A glutamate sits on a beta strand of the chemotaxis protein CheW, with isoleucines following it along the strand and an arginine on a loop nearby. Negative charge, positive charge and greasy surface therefore lie close together at this site. Our target is CheW from Paenibacillaceae, possibly a single domain of it, and our binder is a nanobody of 118 residues.

Target sequence: MLLEQTQFIEFQIDQERYAFYIEDVQEIIKIQVLKQFPHAIPYVKGVINLRGQIVPVVSLRGLFHYREVEPTKDTRIIFVNHNNSIIGVIVDEVQRVASFSTIQPPPEKVGDMKGSTFVGIGVAEDGLVAIIRIGQIL

Starting nanobody: QVQLVESGGGLVQAGGSLRLSCVVSGSIFSYHHMGWYRQAPGKQRELVAAILRRGVALYVDSVKGRFTISKDNAKKTVYLQMNSLKPEDTADYFCNLAPGLNSDDGVWGQGTQVTVSS

The predicted pose of the binder on its target:
């Protein structure tokens, strides 16, 4: 068994840096038109058929209380695993596969969000990256 | 029944280029993501580039702009074009084919050594 470096998928919302653990990510695709239906939850944007499975898609901008924006060519849907389910998460751009030399505890608050929303803060050479797991934000 | 065969490694001077190939035998090529990992002596294995089944490519920052991952579905082959090689790129390079980005469920090749001399 080879030792694996802990790696992440880094993405952006409104130029703020976030990451999921790479093992939580099932797939990443370009944004596409979603089947929409009326509902009471504004951040739920619709559903998509991912290889025969109907997967709900949410806006991370909506979840994090950012202003919604029109999709661009860089807009992505990250499909993440949570409790044997898959959820699609819309993000502004997927940047890279990242690793961090240091992961610090999250502060008590990050903007309007509680620190408990985040797993930690990854320290990169050029800045800080908020590490999240989908189960902590839903 | 699924086998991955890497090739294209070797000794090259800094600034040079190499192209790695990974040929997949079996029927699972189109259902999986493909990744190139590397492991230098005394270091943990790291993913350096991945091409997802729908064509999205991802890179670690240290190789972005220098390495390009691509695939040929007809030949069931994934490639890693490595340009502007540095001594830090010296490692065993492994191809991985997995249903998600978690390599624990994947299939590995035997590896091909890349050595970049200064």
């Amino acid at each position: 068994m080879l030792l694996e470096q802990t790696q992440f998928i880094e993405f952006q919302i409104d130029q703020e840096r976030y990451a999921f653990y790479i093992e939580d990510v099932q797939e990443i695709i370009k944004i596409q038109v979603l089947k929409q239906f009326p509902h009471a939850i504004p951040y739920v944007k619709g559903v998509i058929n991912l290889r025969g499975q109907i997967v709900p898609v949410v806006s991370l901008r909506g979840l994090f209380h950012y202003r919604e924006v029109e999709p661009t060519k860089d807009t992505r849907i990250i499909f993440v695993n949570h409790n044997n389910s898959i959820i699609g998460v819309i993000v502004d751009e997927v940047q890279r596969v990242a690793s961090f030399s240091t992961i610090q505890p999250p502060p008590e608050k990050v903007g309007d969000m509680k620190g408990s929303t985040f797993v930690g803060i990854g320290v990169a050479e050029d800045g800080l990256v908020a590490i999240i797991r989908i189960g902590q934000i839903l | 029944q699924v086998q991955l065969v890497e090739s294209g490694g070797g000794l090259v001077q800094a600034g040079g280029s190499l192209r790695l190939s990974c040929v997949v035998s079996g029927s699972i090529f189109s259902y999986h993501h493909m990744g190139w990992y590397r492991q230098a002596p005394g270091k943990q294995r790291e993913l350096v580039a991945a091409i997802l089944r729908r064509g999205v490519a991802l890179y670690v920052d240290s190789v972005k702009g220098r390495f390009t991952i691509s695939k040929d579905n007809a030949k069931k082959t994934v490639y890693l074009q490595m340009n502007s090689l540095k001594p830090e790129d010296t490692a065993d390079y492994f191809c991985n084919l997995a249903p998600g980005l978690n390599s624990d469920d994947g299939v590995w090749g035997q590896g091909t050594q890349v050595t970049v001399s200064s």

Every structure and every change in binding described here comes from computer prediction, and none has been measured at the bench. Residues are numbered sequentially along each chain, without an antibody numbering scheme.

The glutamate is target Glu27, and the arginine is target Arg51. At the start, the nanobody's CDR2 covers Glu27, Ile28 and Ile29 of the target, while CDR3 reaches target Ile22, Glu23 and Val25. The nanobody's framework lies against the target's N-terminal stretch and against the strand that carries Gln95 to Val97. Each trial makes one or more swaps in the working design, meaning the best nanobody so far, and is judged against it.

The first trial swaps valine 56 to isoleucine in CDR2, and predicted binding is improved. The valine rests against target Ile28 alone. Isoleucine, one carbon longer, keeps that contact and also reaches target Ile29, although binder Leu58 loses its hold on Ile28. The likely benefit is a fuller cover of nonpolar surface by a side chain that is still compact and branched. Ile56 joins the working design.

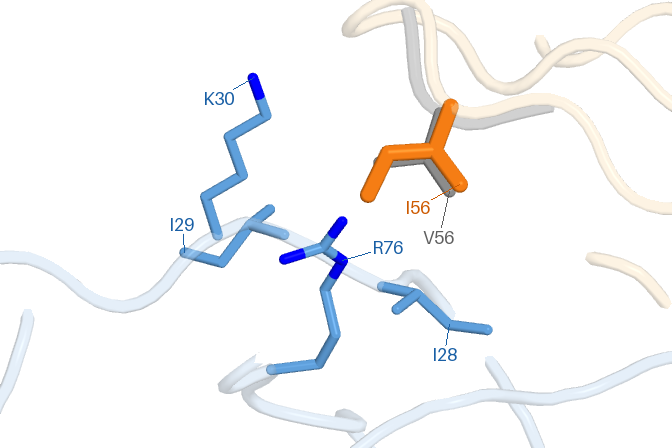
Valine 56 to isoleucine, with the old side chain in gray, the new one in orange, and target Ile28, Ile29, Lys30 and Arg76 in blue. Here and below, any dashes link polar atoms that lie close in one sampled model; only those that persist from model to model count as bonds in the text.

Trial 2 changes arginine 54 to serine, also in CDR2, and comes out ahead in the prediction. In the working design, the arginine forms a salt bridge with target Glu27 and leans on target Ile29. Serine keeps the Ile29 contact and makes a hydrogen bond to the backbone of target Ile28. The salt bridge goes, as does the one between binder Arg53 and Glu27. Exposed salt bridges are often worth little, and a short side chain bonded to the backbone may seat the loop more closely. Ser54 is carried forward.

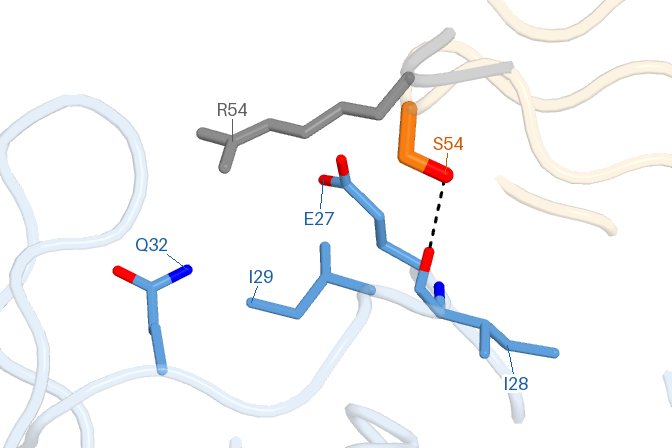
Arginine 54 to serine, shown with target Glu27, Ile28, Ile29 and Gln32.

Trial 3 pairs leucine 52 to valine with leucine 58 to arginine, and predicted binding is greatly reduced. Before these CDR2 swaps, binder Leu52 lies against target Ile28, and binder Leu58 just grazes target Ile9, Ile28, Val94 and Val97. Afterwards the prediction cannot place the nanobody reliably, so there are no new contacts to read. Shortening one leucine and bringing a charge to a nonpolar patch could each be costly, and the trial does not separate them. Both leucines stay.

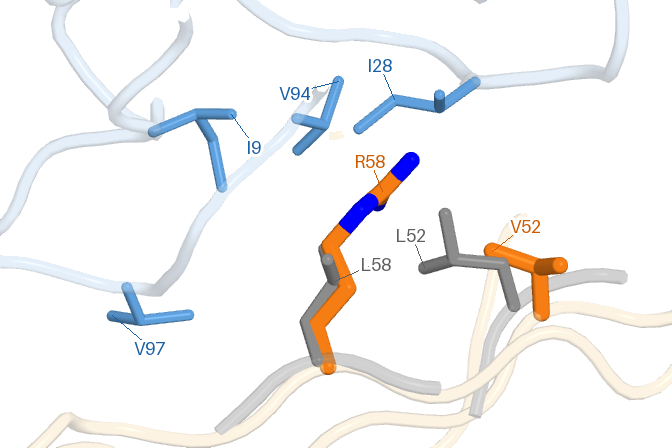
Leucine 52 to valine and leucine 58 to arginine, with the variant laid onto the earlier design's pose beside target Ile9, Ile28, Val94 and Val97.

Trial 4 combines arginine 53 to glutamate in CDR2 with glycine 100 to asparagine and asparagine 102 to arginine in CDR3. Predicted binding is improved. Binder Arg53 sits close to the like charge of target Arg51, whereas glutamate forms a salt bridge with it, at the price of being near target Glu27. Asn100 settles against target Gln26, which the glycine only brushes, and Arg102 continues the contact with target Glu23. Elsewhere, binder Ser54 gains a hydrogen bond to Glu27, and binder Leu52 and Leu58 pick up contacts with Glu27 and Ile28 respectively. The charge reversal is a plausible contributor, but the credit belongs to the set, and all three swaps are kept.

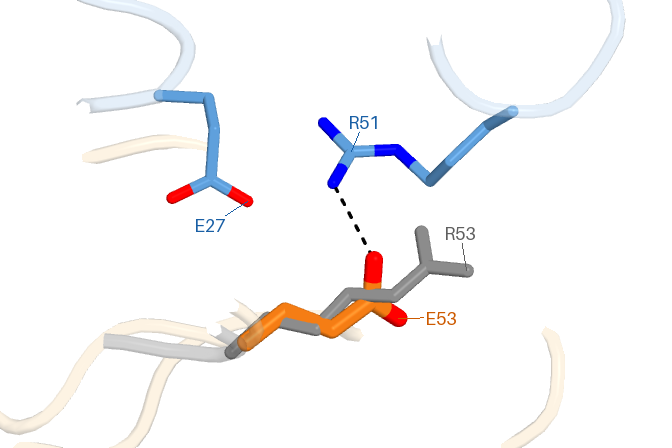
Arginine 53 to glutamate, between target Glu27 and Arg51.

In trial 5, glutamate 53 to arginine comes with serine 54 to phenylalanine, and the variant falls far behind in the prediction. Arg53 bridges to target Glu27 but again faces the positive charge of target Arg51. Phe54 spreads over Glu27, Ile29 and Arg51 of the target, yet it has no hydroxyl to replace the serine's hydrogen bonds. Binder His32, His33 and Ile56 also lose contacts. A side chain can touch more of the target while the interface around it loosens, although either swap could be responsible here. Neither is kept.

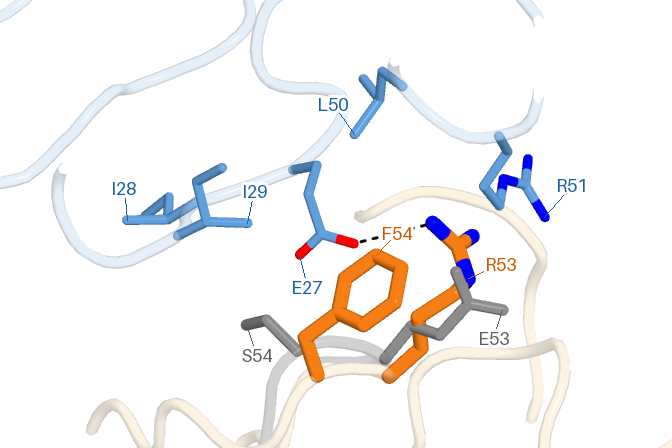
Glutamate 53 to arginine and serine 54 to phenylalanine, near target Glu27, Ile28, Ile29, Leu50 and Arg51.

Trial 6 moves to CDR1 with histidine 33 to arginine, and predicted binding is essentially unchanged. The histidine makes a hydrogen bond to the backbone of target Gln26 and touches target Glu27. Arginine finds no lasting partner, even with that acid nearby. The contacts do not explain why the loss costs so little. With nothing gained, His33 remains.

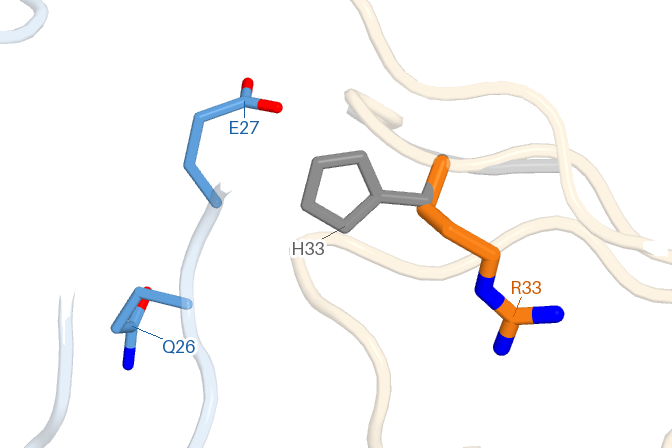
Histidine 33 to arginine, beside target Gln26 and Glu27.

Serine 103 to alanine, in CDR3, is trial 7, and it comes out about level in the prediction. Removing the hydroxyl removes a hydrogen bond to target Glu4. Binder Asp104 now lies near that same acid, and binder Leu101 slips off target Ile9. The bond appears dispensable, perhaps because water can readily satisfy a glutamate on a terminal loop. The working design keeps its serine.

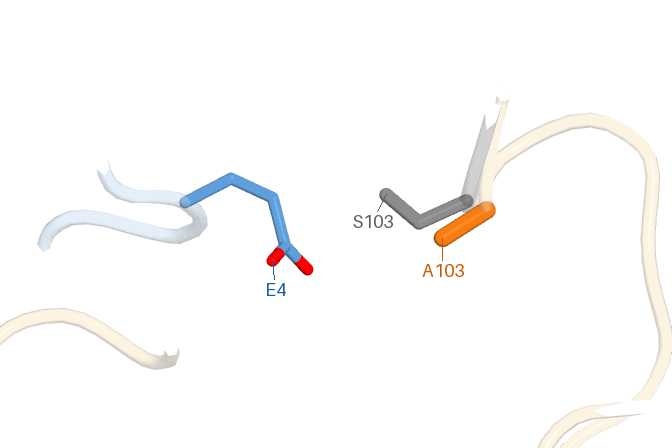
Serine 103 to alanine, next to target Glu4.

Trial 8 makes three swaps: histidine 32 to tyrosine in CDR1, and asparagine 100 to leucine and serine 103 to lysine in CDR3. Predicted binding is sharply reduced. The old residues touch target Arg51, Gln26 and Glu4 respectively, and none of their replacements holds a consistent contact. The whole nanobody shifts, taking binder Leu47 off target Val97 and binder Ile56 off target Ile28 and Ile29. Larger side chains may not fit the original arrangement, but we cannot say which one matters. All three are dropped.

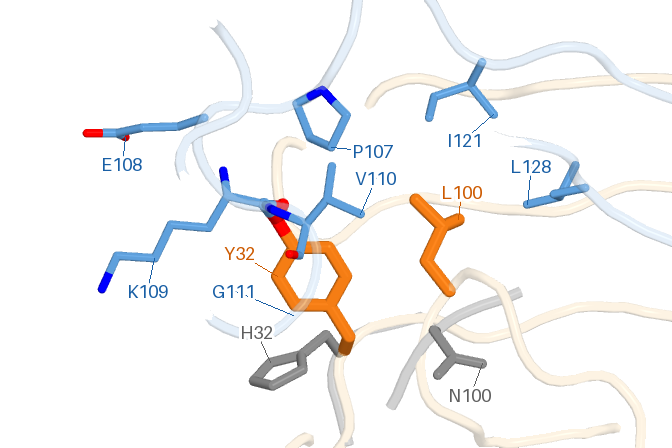
Asparagine 100 to leucine and histidine 32 to tyrosine, with the old binder laid onto the new pose near target Pro107 to Gly111, Ile121 and Leu128.

With serine 54 to asparagine, trial 9 comes out behind in the prediction. Asparagine preserves the hydrogen bond to the backbone of target Ile28, but gives up the serine's bond to target Glu27 and its contact with target Ile29. Binder His33 gains a bond to Glu27, while binder Leu52 and Leu58 lose contacts. Polarity alone is evidently not enough. Since arginine also does less well than serine here, small size seems to matter. Ser54 stays.

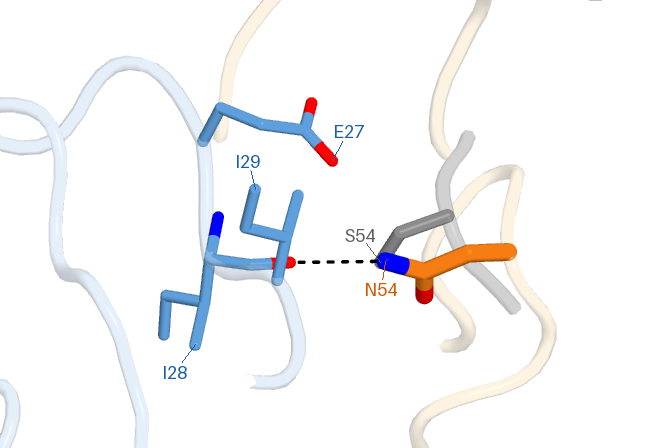
Serine 54 to asparagine, against target Glu27, Ile28 and Ile29.

Trial 10 rewrites part of CDR3 with proline 99 to glutamine, asparagine 100 to leucine and leucine 101 to valine, and predicted binding is much reduced. Binder Leu101 normally nestles among target Ile9, Ile22 and Val25, with a backbone hydrogen bond to Val25. Valine only skims target Glu23 and Gln26. Leu100 takes over contact with Ile22 and Val25 and bonds backbone to backbone with Glu23, while Gln99 loses the proline's light touch on Gln26. The loop seems to slide by a residue, and binder His32, Ser54 and Ile56 lose contacts too. Offering the same patch a leucine from another position does not rescue this combination, which is discarded.

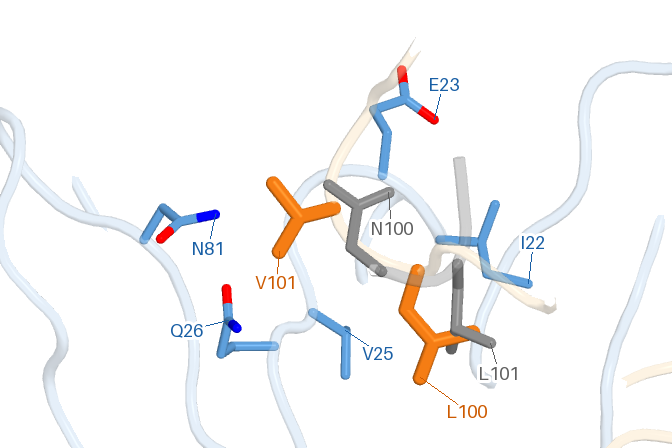
Leucine 101 to valine and asparagine 100 to leucine, with the old binder laid onto the new pose by target Ile22, Glu23, Val25, Gln26 and Asn81.

Trial 11 swaps tyrosine 59 to valine at the end of CDR2, and predicted binding is reduced. Both residues make the same backbone hydrogen bond with target Val97, so the direct contact does not account for the result. The losses are next door, where binder Ile56 leaves target Ile28 and Ile29 and binder Leu58 leaves Ile28. The tyrosine ring may support this part of the nanobody from within. It is retained.

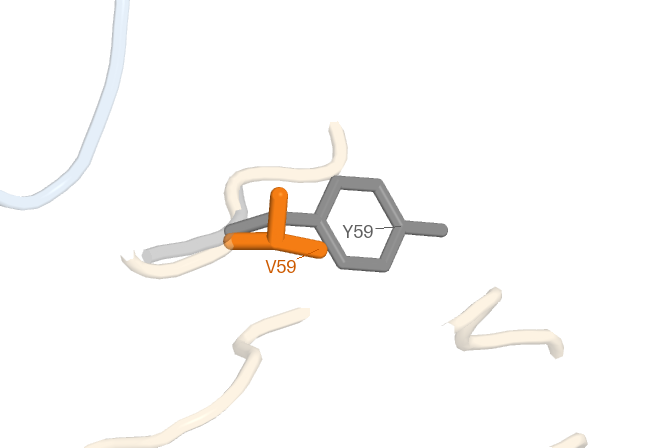
Tyrosine 59 to valine, with no target residue close enough to be drawn.

Leucine 52 to glutamate, in trial 12, comes out behind in the prediction. The leucine lies across target Glu27 and Ile28. Glutamate trades those contacts for a hydrogen bond to the Ile28 backbone, and binder Ser54 loses its bond to Glu27. An acid probably makes a poor cover for an isoleucine, especially with another acid adjacent. The working design keeps Leu52.

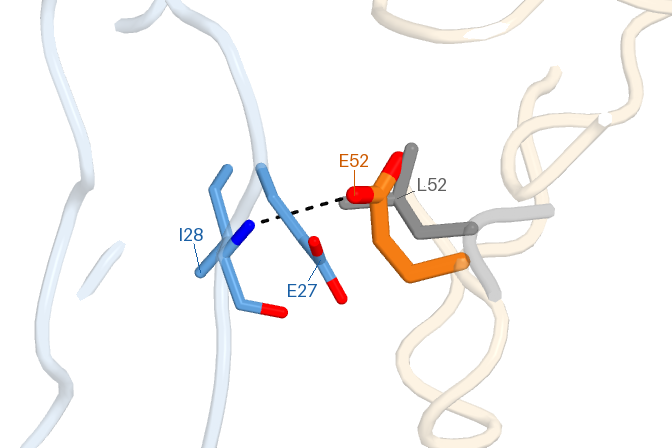
Leucine 52 to glutamate, beside target Glu27 and Ile28.

Trial 13 joins histidine 33 to lysine with serine 54 to leucine, and predicted binding is reduced. Lysine keeps neither of the histidine's contacts with target Gln26 and Glu27. Leucine still touches target Ile29 but cannot make the serine's hydrogen bonds, and binder Ile56 comes away from target Ile28 and Ile29. The result fits a preference for serine at position 54, though the lysine may share the blame. Both swaps are set aside.

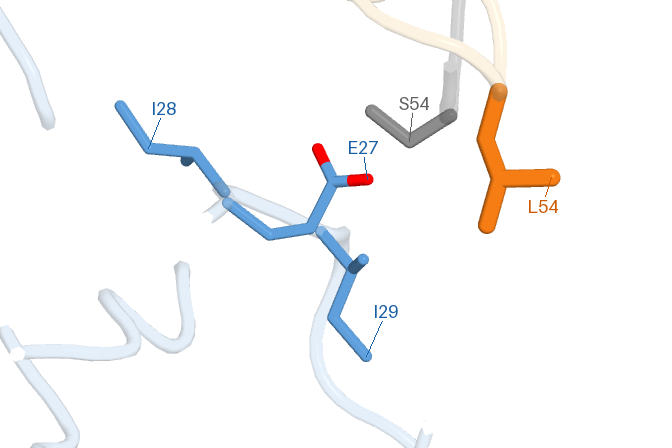
Serine 54 to leucine, shown with target Glu27, Ile28 and Ile29.

In trial 14, isoleucine 56 to tyrosine puts the variant far behind in the prediction. The ring keeps contact with target Ile28 and reaches target Arg76, but abandons target Ile29. Binder Ser54 also loses Ile29, and binder His32 and His33 lose target Arg51 and Glu27, despite a few new contacts elsewhere in CDR2. Set beside the first trial, this suggests room for a little more than valine but not for an aromatic ring. Ile56 stays.

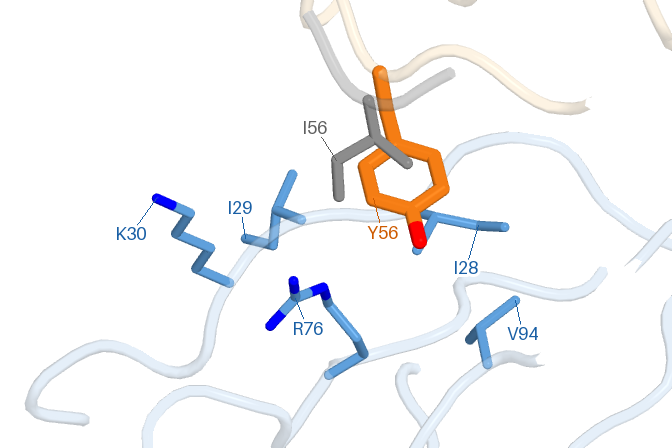
Isoleucine 56 to tyrosine, among target Ile28, Ile29, Lys30, Arg76 and Val94.

Trial 15 swaps phenylalanine 29 to proline in CDR1 and aspartate 104 to glutamate in CDR3, and predicted binding is improved. Neither position holds a regular contact with the target, before or after, so the effect appears indirect. Binder Tyr31 now bonds to target Glu27 and lies against target Arg51, as binder His32 and His33 give up their contacts with that pair. Binder Ile56 reaches target Lys30, and binder Glu53 is no longer close to the like charge of Glu27. Proline restricts the backbone and could reshape CDR1, but it is not tested alone. Both swaps enter the working design.

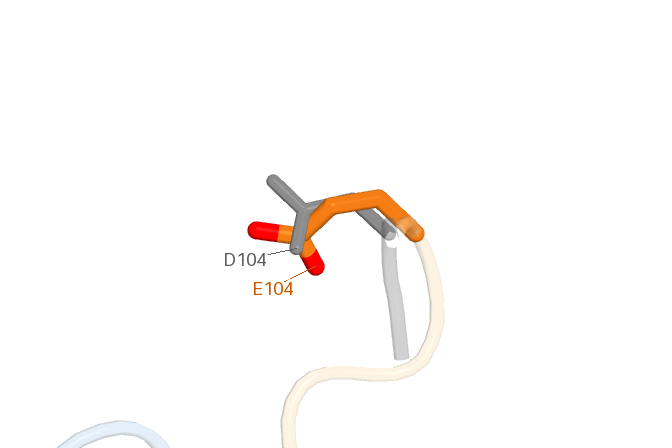
Aspartate 104 to glutamate, with no target residue near enough to be drawn.

Trial 16 changes histidine 33 to tyrosine and comes out behind in the prediction. The hydrogen bond to the backbone of target Gln26 disappears with nothing in its place. Binder Tyr31 loses its bond to target Glu27, and binder Ser54 loses target Ile29, though binder Ile56 regains it. Arginine gave up the same Gln26 bond in an earlier design without a clear penalty, so the cost here may come from the larger ring disturbing its neighbours. His33 is kept.

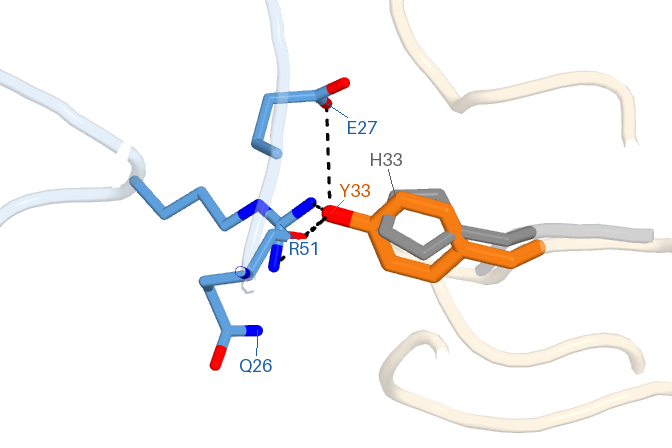
Histidine 33 to tyrosine, near target Gln26, Glu27 and Arg51.

The best design overall is the one from trial 15. It carries Pro29, Glu53, Ser54, Ile56, Asn100, Arg102 and Glu104, and it comes out far ahead of the starting nanobody in the prediction, with a confidently modelled interface.

Final nanobody: QVQLVESGGGLVQAGGSLRLSCVVSGSIPSYHHMGWYRQAPGKQRELVAAILESGIALYVDSVKGRFTISKDNAKKTVYLQMNSLKPEDTADYFCNLAPNLRSEDGVWGQGTQVTVSS

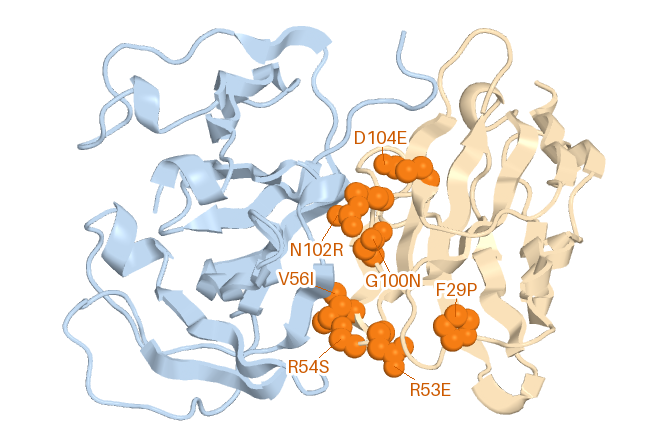
The whole final complex, with the target in pale blue, the binder in pale orange, and the side chains that differ from the start as orange spheres.

What the predictions favor on this target is a close fit along the strand from Gln26 to Lys30. The clearest preferences are for a small hydrogen-bonding serine at binder position 54, which serves both target Glu27 and the Ile28 backbone, and for isoleucine at position 56, which ends up against target Lys30 and Arg76. Binder Leu52 and Leu58 cover target Ile28, and Tyr59 seems to support them. From CDR1, Ser30 and Tyr31 engage target Arg51, Tyr31 also bonds to Glu27, and His33 holds the Gln26 backbone. Glutamate at binder position 53 belongs to a favored combination, although its salt bridge is not among the final contacts.

On one flank, the favored CDR3 places Leu101 on target Ile22 and Val25, and Arg102 on target Glu23. The framework completes the interface, with Gln44 and Arg45 along target Leu3 to Gln5, Leu47 and Val60 on target Val97, and Asp61 paired with target Arg96, though no trial tests those positions. The predictions argue against larger side chains at binder position 54, tyrosine at 33 or 56, an acid at 52, valine at 59, and combined swaps that strip the leucines from their nonpolar patches.